A binder for this calcium-binding protein from Nostocales faces a mixed chemical problem: the site combines aromatic and aliphatic side chains, which need covering, with charged and polar ones, which need partners if water is displaced. All structures and binding effects here are inferred by computation, not observed.

Target sequence: MLSGGDGNDSLDISGDYSYYASYDYSDSRPSGNNTLEGGAGDDRLSFGNSTGDNLLSGDDGNDSFNLITNSIDTDLSDLVTQTVDGGNGNDSLFTIYNYAAGGITSTFNATTNTGSITVGLYRVNYNNMEQLHISGTSYDDNIVGSNGNDILFGADGNDSLIGGDGTDTFGFYNYNGGVDTIYDFNATNELIQVYATSFGGGLSKGSLQTSQFTIGTSATTTNQRFIYDFDTGALFFDQDGSASGFTQVKFTQLSAGLSLTEKNFVLV

Starting binder, 70 residues: MFFLDKAEKKVVKMYKKKLKKFFKTAKDDKEKLKKLKEIKELIKEAEESDDEVEIVTLLPAIYFMLKELE

Co-folded model of the target and the binder:
Amino acid sequence: MLSGGDGNDSLDISGDYSYYASYDYSDSRPSGNNTLEGGAGDDRLSFGNSTGDNLLSGDDGNDSFNLITNSIDTDLSDLVTQTVDGGNGNDSLFTIYNYAAGGITSTFNATTNTGSITVGLYRVNYNNMEQLHISGTSYDDNIVGSNGNDILFGADGNDSLIGGDGTDTFGFYNYNGGVDTIYDFNATNELIQVYATSFGGGLSKGSLQTSQFTIGTSATTTNQRFIYDFDTGALFFDQDGSASGFTQVKFTQLSAGLSLTEKNFVLV
Amino acid sequence: MFFLDKAEKKVVKMYKKKLKKFFKTAKDDKEKLKKLKEIKELIKEAEESDDEVEIVTLLPAIYFMLKELE
Repeated sequence: MLSGGDGNDSLDISGDYSYYASYDYSDSRPSGNNTLEGGAGDDRLSFGNSTGDNLLSGDDGNDSFNLITNSIDTDLSDLVTQTVDGGNGNDSLFTIYNYAAGGITSTFNATTNTGSITVGLYRVNYNNMEQLHISGTSYDDNIVGSNGNDILFGADGNDSLIGGDGTDTFGFYNYNGGVDTIYDFNATNELIQVYATSFGGGLSKGSLQTSQFTIGTSATTTNQRFIYDFDTGALFFDQDGSASGFTQVKFTQLSAGLSLTEKNFVLV
Repeated sequence: MFFLDKAEKKVVKMYKKKLKKFFKTAKDDKEKLKKLKEIKELIKEAEESDDEVEIVTLLPAIYFMLKELE
């Protein structure tokens, strides 16, 4: 039992699973069943790579729950469940699954405000979250957001993404890691976040310029970088636009007929 | 200044180790060296950040950038 009490606390039961995978990396993972309580105040609870069943409660305040994983599903013999309750306030769950050896399966029940994220035998059950941040695996992931304003990265693989209610951001670390399908993208207020360094093509952090975006089947100027096909919903990246040095690459499938503009893009 | 949790600190240590190895093997490749310098700056930003969203966003980005170089 770990308790922060009053005030803004930091409780950390996370372990280093990445410590030399050729050794017995089970020795660096947290073991046993732990209970963490943030108490009052804005708290930070960290819980990665556990081999036991943990219960985490933020209680009152605006709390954050942090998971970074290192191949969680390769050395478990039985299901391990982390139970995470945000409690009252504006609470956030941050999960990084980049190192896992299998794809995400996730669910969300909007009526009960409860969800589940599973990779292999590692499960996170959560409730009372106002923001969900999921960084997916290199495999085909099935990612479902919460009722809140979520940040969802499918990463590599051909991923299925549903943002759910709220104003969501769909992130891309690169454009050539597969095609993610976003089933419920809302062009009125939702965002596609792109890493300028990884995409290249002369992109700079900040806003996408009007000249860098077009609706069509391909770029018609050398300045265009993102091409949305209105009739199919396909979204392409082309490093040099209408120039002949690069072939455009589909990286996302959206709904057809969206009023997508350059304002839907955030370059980081 | 201790915003990174234990697991995040170990991931950063792993990134620095991989980065050092890549610099040794990329001495005459100007494009690769440019990318490695950019990755080095992102690792520094993650280490110095006190913003949870920034940290959890940068660490996966760095992972995939390093993976592209492997």

Each candidate makes several substitutions in the reference, the best binder so far. Because they arrive together, any single substitution's role remains an inference.

## Candidate 1

Does the E8M+K10H+T57L+Y63I variant hold the target more tightly?

Prediction: Seemingly not; its grip loosens greatly. No reliable bound arrangement emerges, so new contacts cannot be read. The binder gives up Glu8, which forms a salt bridge with target Arg44, and Tyr63, which rests against target Asn98 and Tyr99. Either loss could matter.

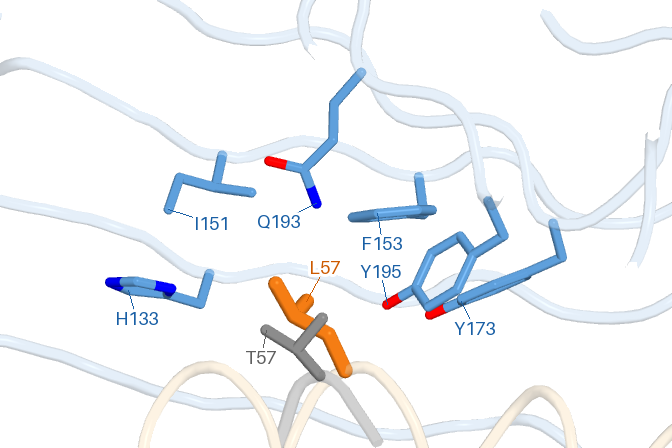
T57L is shown near target His133, Tyr173 and Tyr195, with the old side chain gray, the new one orange and target residues blue. In every panel, a dashed line is a polar contact in that particular model; the discussion ignores those that don't recur across predictions.

## Candidate 2

Does E8I+K10M+L59V+E68L strengthen binding?

Prediction: No, binding gets weaker. On the first helix, Ile8 trades the salt bridge for a glancing contact with target Ile68, while Met10 moves from target Asp16 to Tyr17 and Ser18. Binder Val11 also loses its nonpolar contacts. The added hydrophobic side chains apparently do not compensate.

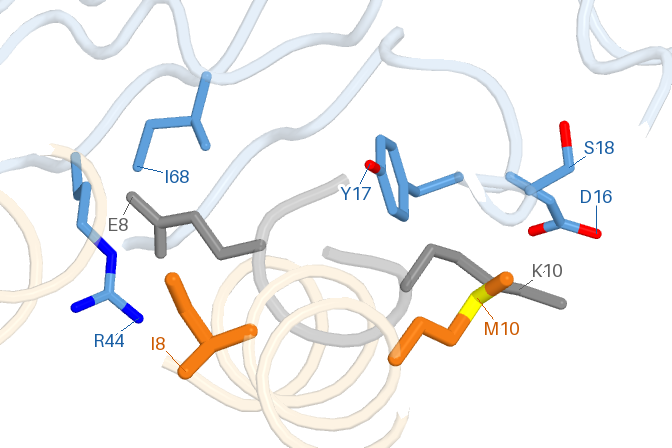
K10M and E8I are shown with target Asp16, Tyr17, Ser18, Arg44 and Ile68.

## Candidate 3

Would A7Q+K10E+V53M+V56E be expected to mature affinity?

Prediction: No, it erodes affinity. On the third helix, Glu56 bridges to target Arg44 but gives up valine's contacts with Ile96 and His133, and Met53 leaves target Phe94 for His133 and Ile151. Placing a charge beside this largely nonpolar patch may cost more than the bridge returns.

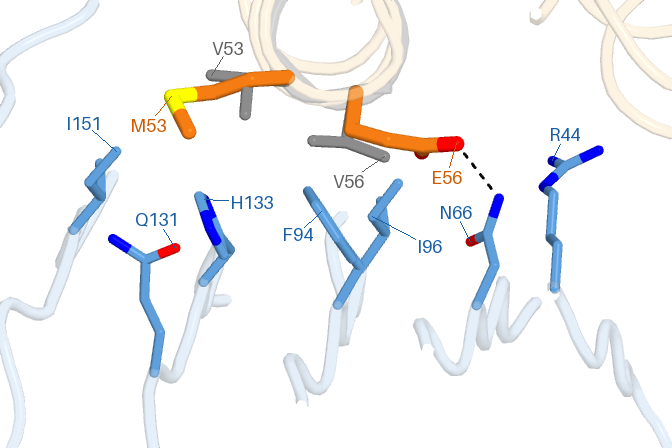
V56E and V53M are shown with target Arg44, Phe94, Ile96, His133 and Ile151.

## Candidate 4

Does M14R+K18T+V53T+V56S undermine what the reference does well?

Prediction: No, it builds on it and becomes the reference. Ser56 keeps valine's contacts with target Phe94, Ile96 and His133, adding a backbone hydrogen bond to His133. Arg14 lies against target Tyr99 as methionine did, Thr53 only skims the surface, and Thr18 stays clear. A small, neutral residue may suit position 56.

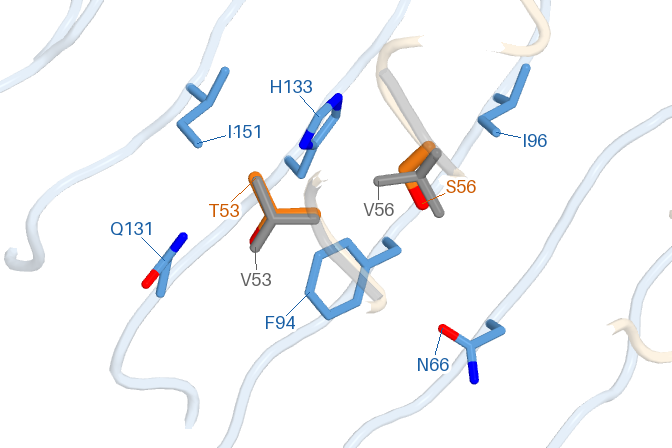
V56S and V53T are shown with target Phe94, Ile96, His133 and Ile151.

## Candidate 5

Where does F3I+E8Q+E38S+Y63L land relative to the reference?

Prediction: Far below it, with no dependable placement on the target. Binder Phe3 and Glu8, both partners of target Arg44, are replaced, as is Tyr63. Glutamine lacks the charge for a salt bridge, and aliphatic residues cannot offer a flat aromatic face.

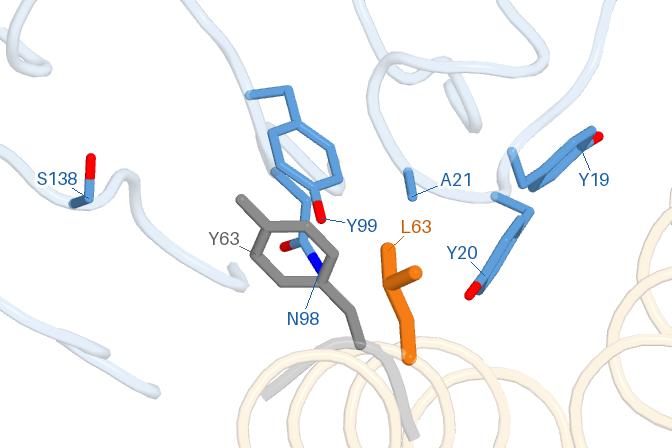
Y63L is shown with target Asn98, Tyr99 and Ser138.

## Candidate 6

Does the K6P+V11S+R14Q+T57S variant grip the target more tightly?

Prediction: Seemingly not; its grip loosens. The binder shifts, and positions 6, 11 and 14 all disengage. Proline lacks a backbone amide hydrogen, plausibly explaining why Lys6's backbone hydrogen bonds to target Asp12 and Ser14 vanish. Ser57 loses threonine's backbone bond to target Tyr195.

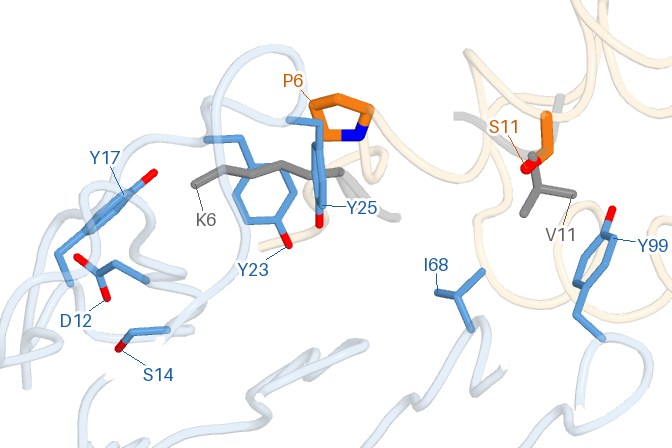
K6P and V11S are shown with target Asp12, Ser14, Ile68 and Tyr99.

## Candidate 7

Does K6D+E8T+R14W+A61G strengthen binding?

Prediction: No, binding gets much weaker. Asp6 puts a negative charge beside target Asp12, and Thr8 cannot form the Arg44 salt bridge. Trp14 leaves target Tyr99 for Tyr19, while Gly61 lacks the methyl group that met target Tyr173 and Tyr195. Repulsion and lost contacts probably compound.

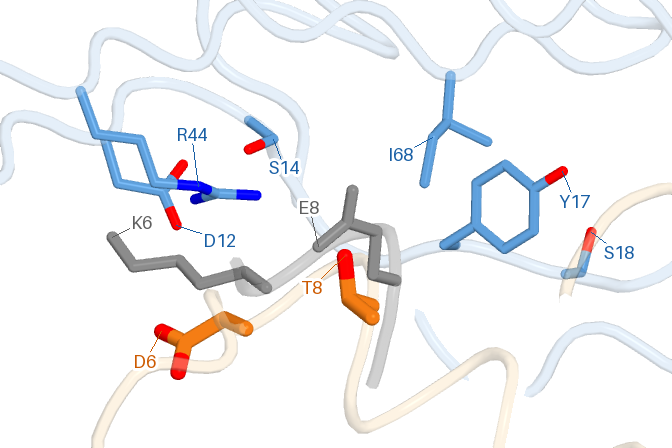
K6D and E8T are shown with target Asp12, Ser14, Arg44 and Ile68.

## Candidate 8

Would D5E+K10S+E38A+Y63Q be expected to mature affinity?

Prediction: No, it erodes affinity severely. The binder repositions: Glu5 loses aspartate's hydrogen bond to target Ser46, and binder Phe3 and Lys6 lose backbone bonds to target Arg44 and Asp12. Ser10 bonds to target Asp16. Gln63 still meets target Asn98 and Tyr99, so contact alone may not replace the ring.

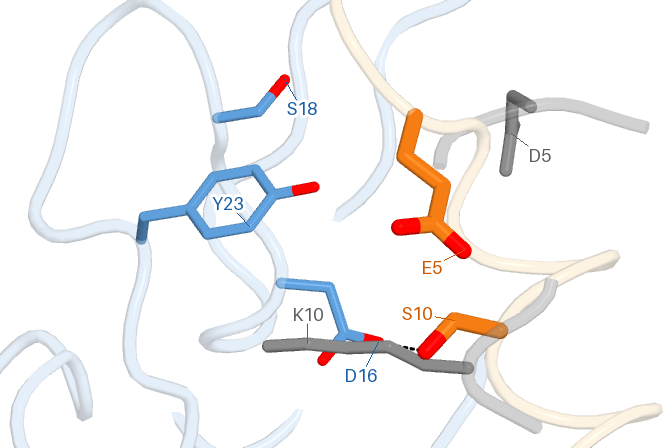
D5E and K10S are shown with target Asp16, Ser18 and Tyr23, the old binder superimposed on the new pose.

## Candidate 9

Does D5N+Y15I+T53L+E68M undermine the reference's strengths?

Prediction: Yes, it undermines them. Asn5 keeps the bond to target Ser46 while removing a like charge near Asp12. Leu53 settles against target Phe94, His133 and Ile151, and Met68 reaches target Asn174 and Ser198. These contacts look favorable and do not explain the decline.

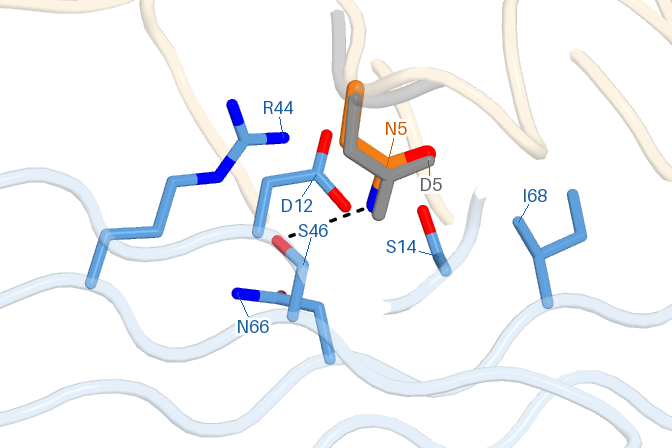
D5N is shown with target Asp12, Ser14, Arg44 and Ser46.

## Candidate 10

Where does E8V+K10L+Y15F+F64Y land relative to the reference?

Prediction: Below it. Tyr64 keeps phenylalanine's contacts and adds a hydrogen bond to the backbone of target Gly136. However, Val8 touches target Ile68 without bridging to Arg44, and binder Phe3 loses its backbone bond to that arginine. Loosening this end may outweigh the gain.

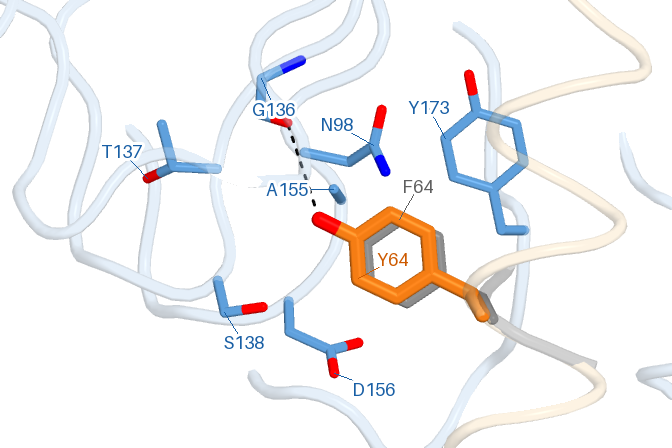
F64Y is shown with target Asn98, Gly136, Ala155, Asp156 and Tyr173.

## Candidate 11

Does the F3M+D5Y+V11L+T53S variant hold on more tightly?

Prediction: Seemingly not; its grip loosens. In the binder's opening loop, Tyr5 hydrogen-bonds to target Arg44 and Asn66, but Met3 only brushes Arg44, and binder Glu8 loses its salt bridge. The bulky tyrosine may displace better partners.

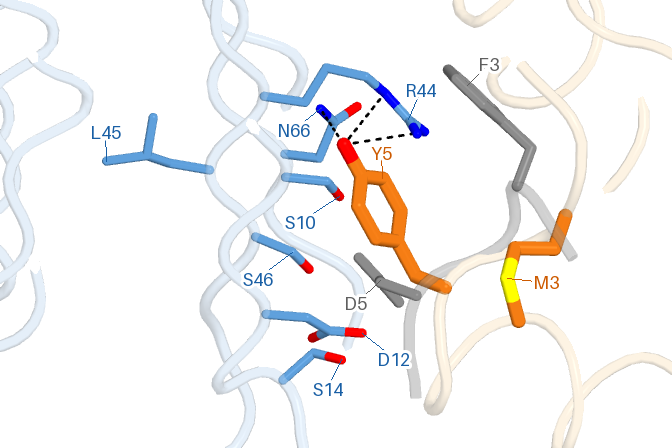
D5Y and F3M are shown with target Asp12, Arg44, Ser46 and Asn66.

## Candidate 12

Does F3W+K6N+E38A+E52R strengthen binding?

Prediction: No, binding gets weaker. Binder Glu52 pairs with target Arg44 and hydrogen-bonds to Asn66; Arg52 instead sets positive charge against positive charge. The binder shifts, and Trp3 and Asn6 make no lasting contact. Repulsion is a plausible contributor.

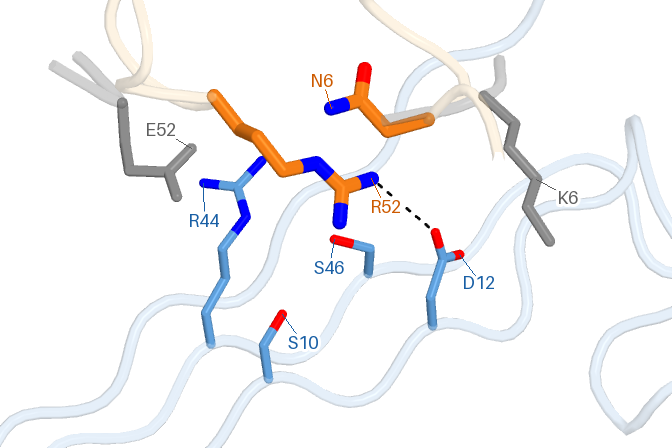
E52R and K6N are shown with target Asp12, Arg44 and Ser46, the old binder superimposed on the new pose.

## Candidate 13

Would M1Q+D5S+V11S+F22V be expected to mature affinity?

Prediction: Yes, it matures affinity and becomes the reference. Ser5 removes the like charge beside target Asp12 and hydrogen-bonds to target Ser14 instead of Ser46. Since neutral Asn5 and Tyr5 appear in losing candidates, small size may matter too. Ser11 only grazes the target, and Gln1 and Val22 stay off the interface.

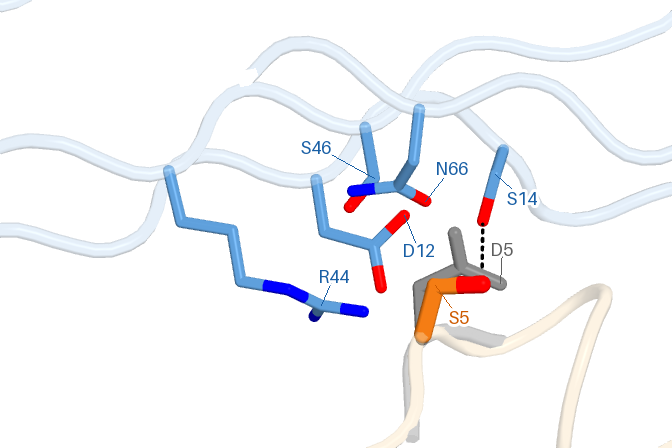
D5S is shown with target Asp12, Ser14, Arg44 and Ser46.

## Candidate 14

Does S5N+S11D+R14Q+M65F undermine what the reference does well?

Prediction: Yes, severely. Asn5 loses the bond to target Ser14. In this reference, binder Arg14 engages target Asn70 and Tyr99 and forms a salt bridge with Asp73; Gln14 abandons these for Tyr20. Asp11's bond to target Asn70 and Phe65's added contact with target Tyr173 apparently cannot compensate.

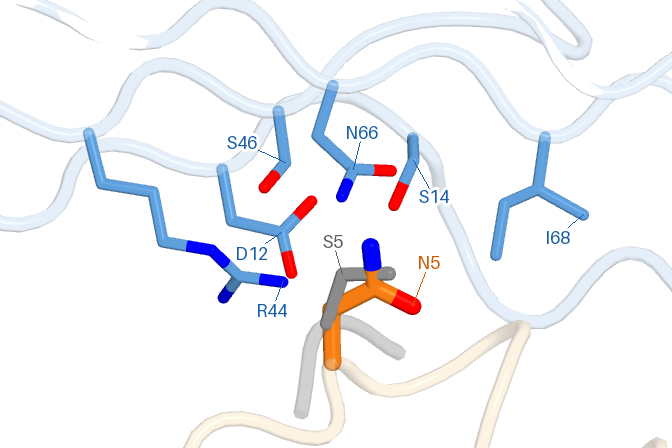
S5N is shown with target Asp12, Ser14, Arg44 and Ser46.

## Candidate 15

Where does Y15N+E52Q+T57S+E68D land relative to the reference?

Prediction: Above it, so it becomes the reference. Gln52 replaces the Arg44 salt bridge with a hydrogen bond and stays against target Asn66 and Phe94. Ser57 keeps the backbone bond to target Tyr195, Asp68 bonds to target Asn174 despite nearing Asp156, and Asn15 remains peripheral. These exchanges do not clearly explain the gain.

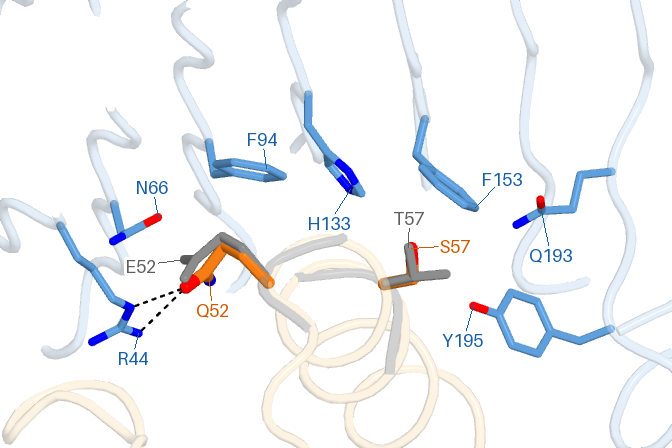
E52Q and T57S are shown with target Arg44, Asn66, Phe94 and Tyr195.

## What this target wants

The overall best is candidate 15, which also carries the substitutions of candidates 4 and 13. It is predicted to bind far better than the starting design.

Final binder: QFFLSKAEKKSVKRNKKTLKKVFKTAKDDKEKLKKLKEIKELIKEAEESDDQTEISSLLPAIYFMLKDLE

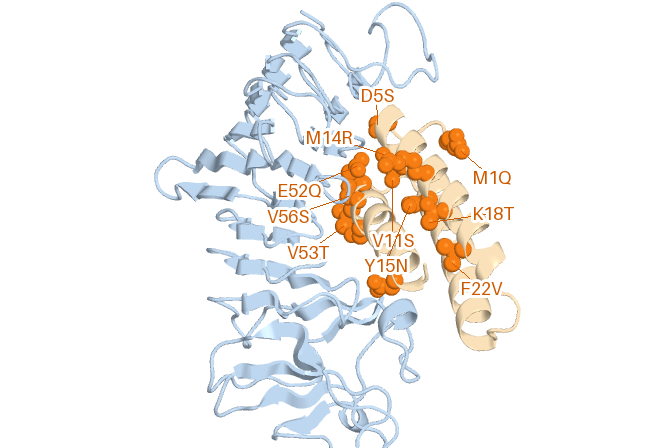
The whole final complex is shown with the target pale blue, the binder pale orange and side chains that differ from the start as orange spheres.

Around target Arg44, the predictions favor binder Phe3, negatively charged Glu8 and a hydrogen-bonding residue at 52, where neutral glutamine suffices. Nearby, they favor a small, neutral Ser5, Lys6 with its backbone amide free to bond, and Arg14 against target Tyr99.

On the binder's third helix, they favor compact Ser56, Pro60 and Ala61 against the target's largely nonpolar surface, with aromatic Tyr63 and Phe64 beside them. Binder Met65 covers target Tyr195, and Lys67 pairs with target Asp156. Positions 60 and 67 are never varied, so their value is inferred from contacts alone.

The predictions disfavor replacing Glu8 or Tyr63, placing negative charge at 6 or positive charge at 52, and adding bulk merely to gain contact. These preferences depend on context: V11S and T57S each appear in both losing and winning candidates.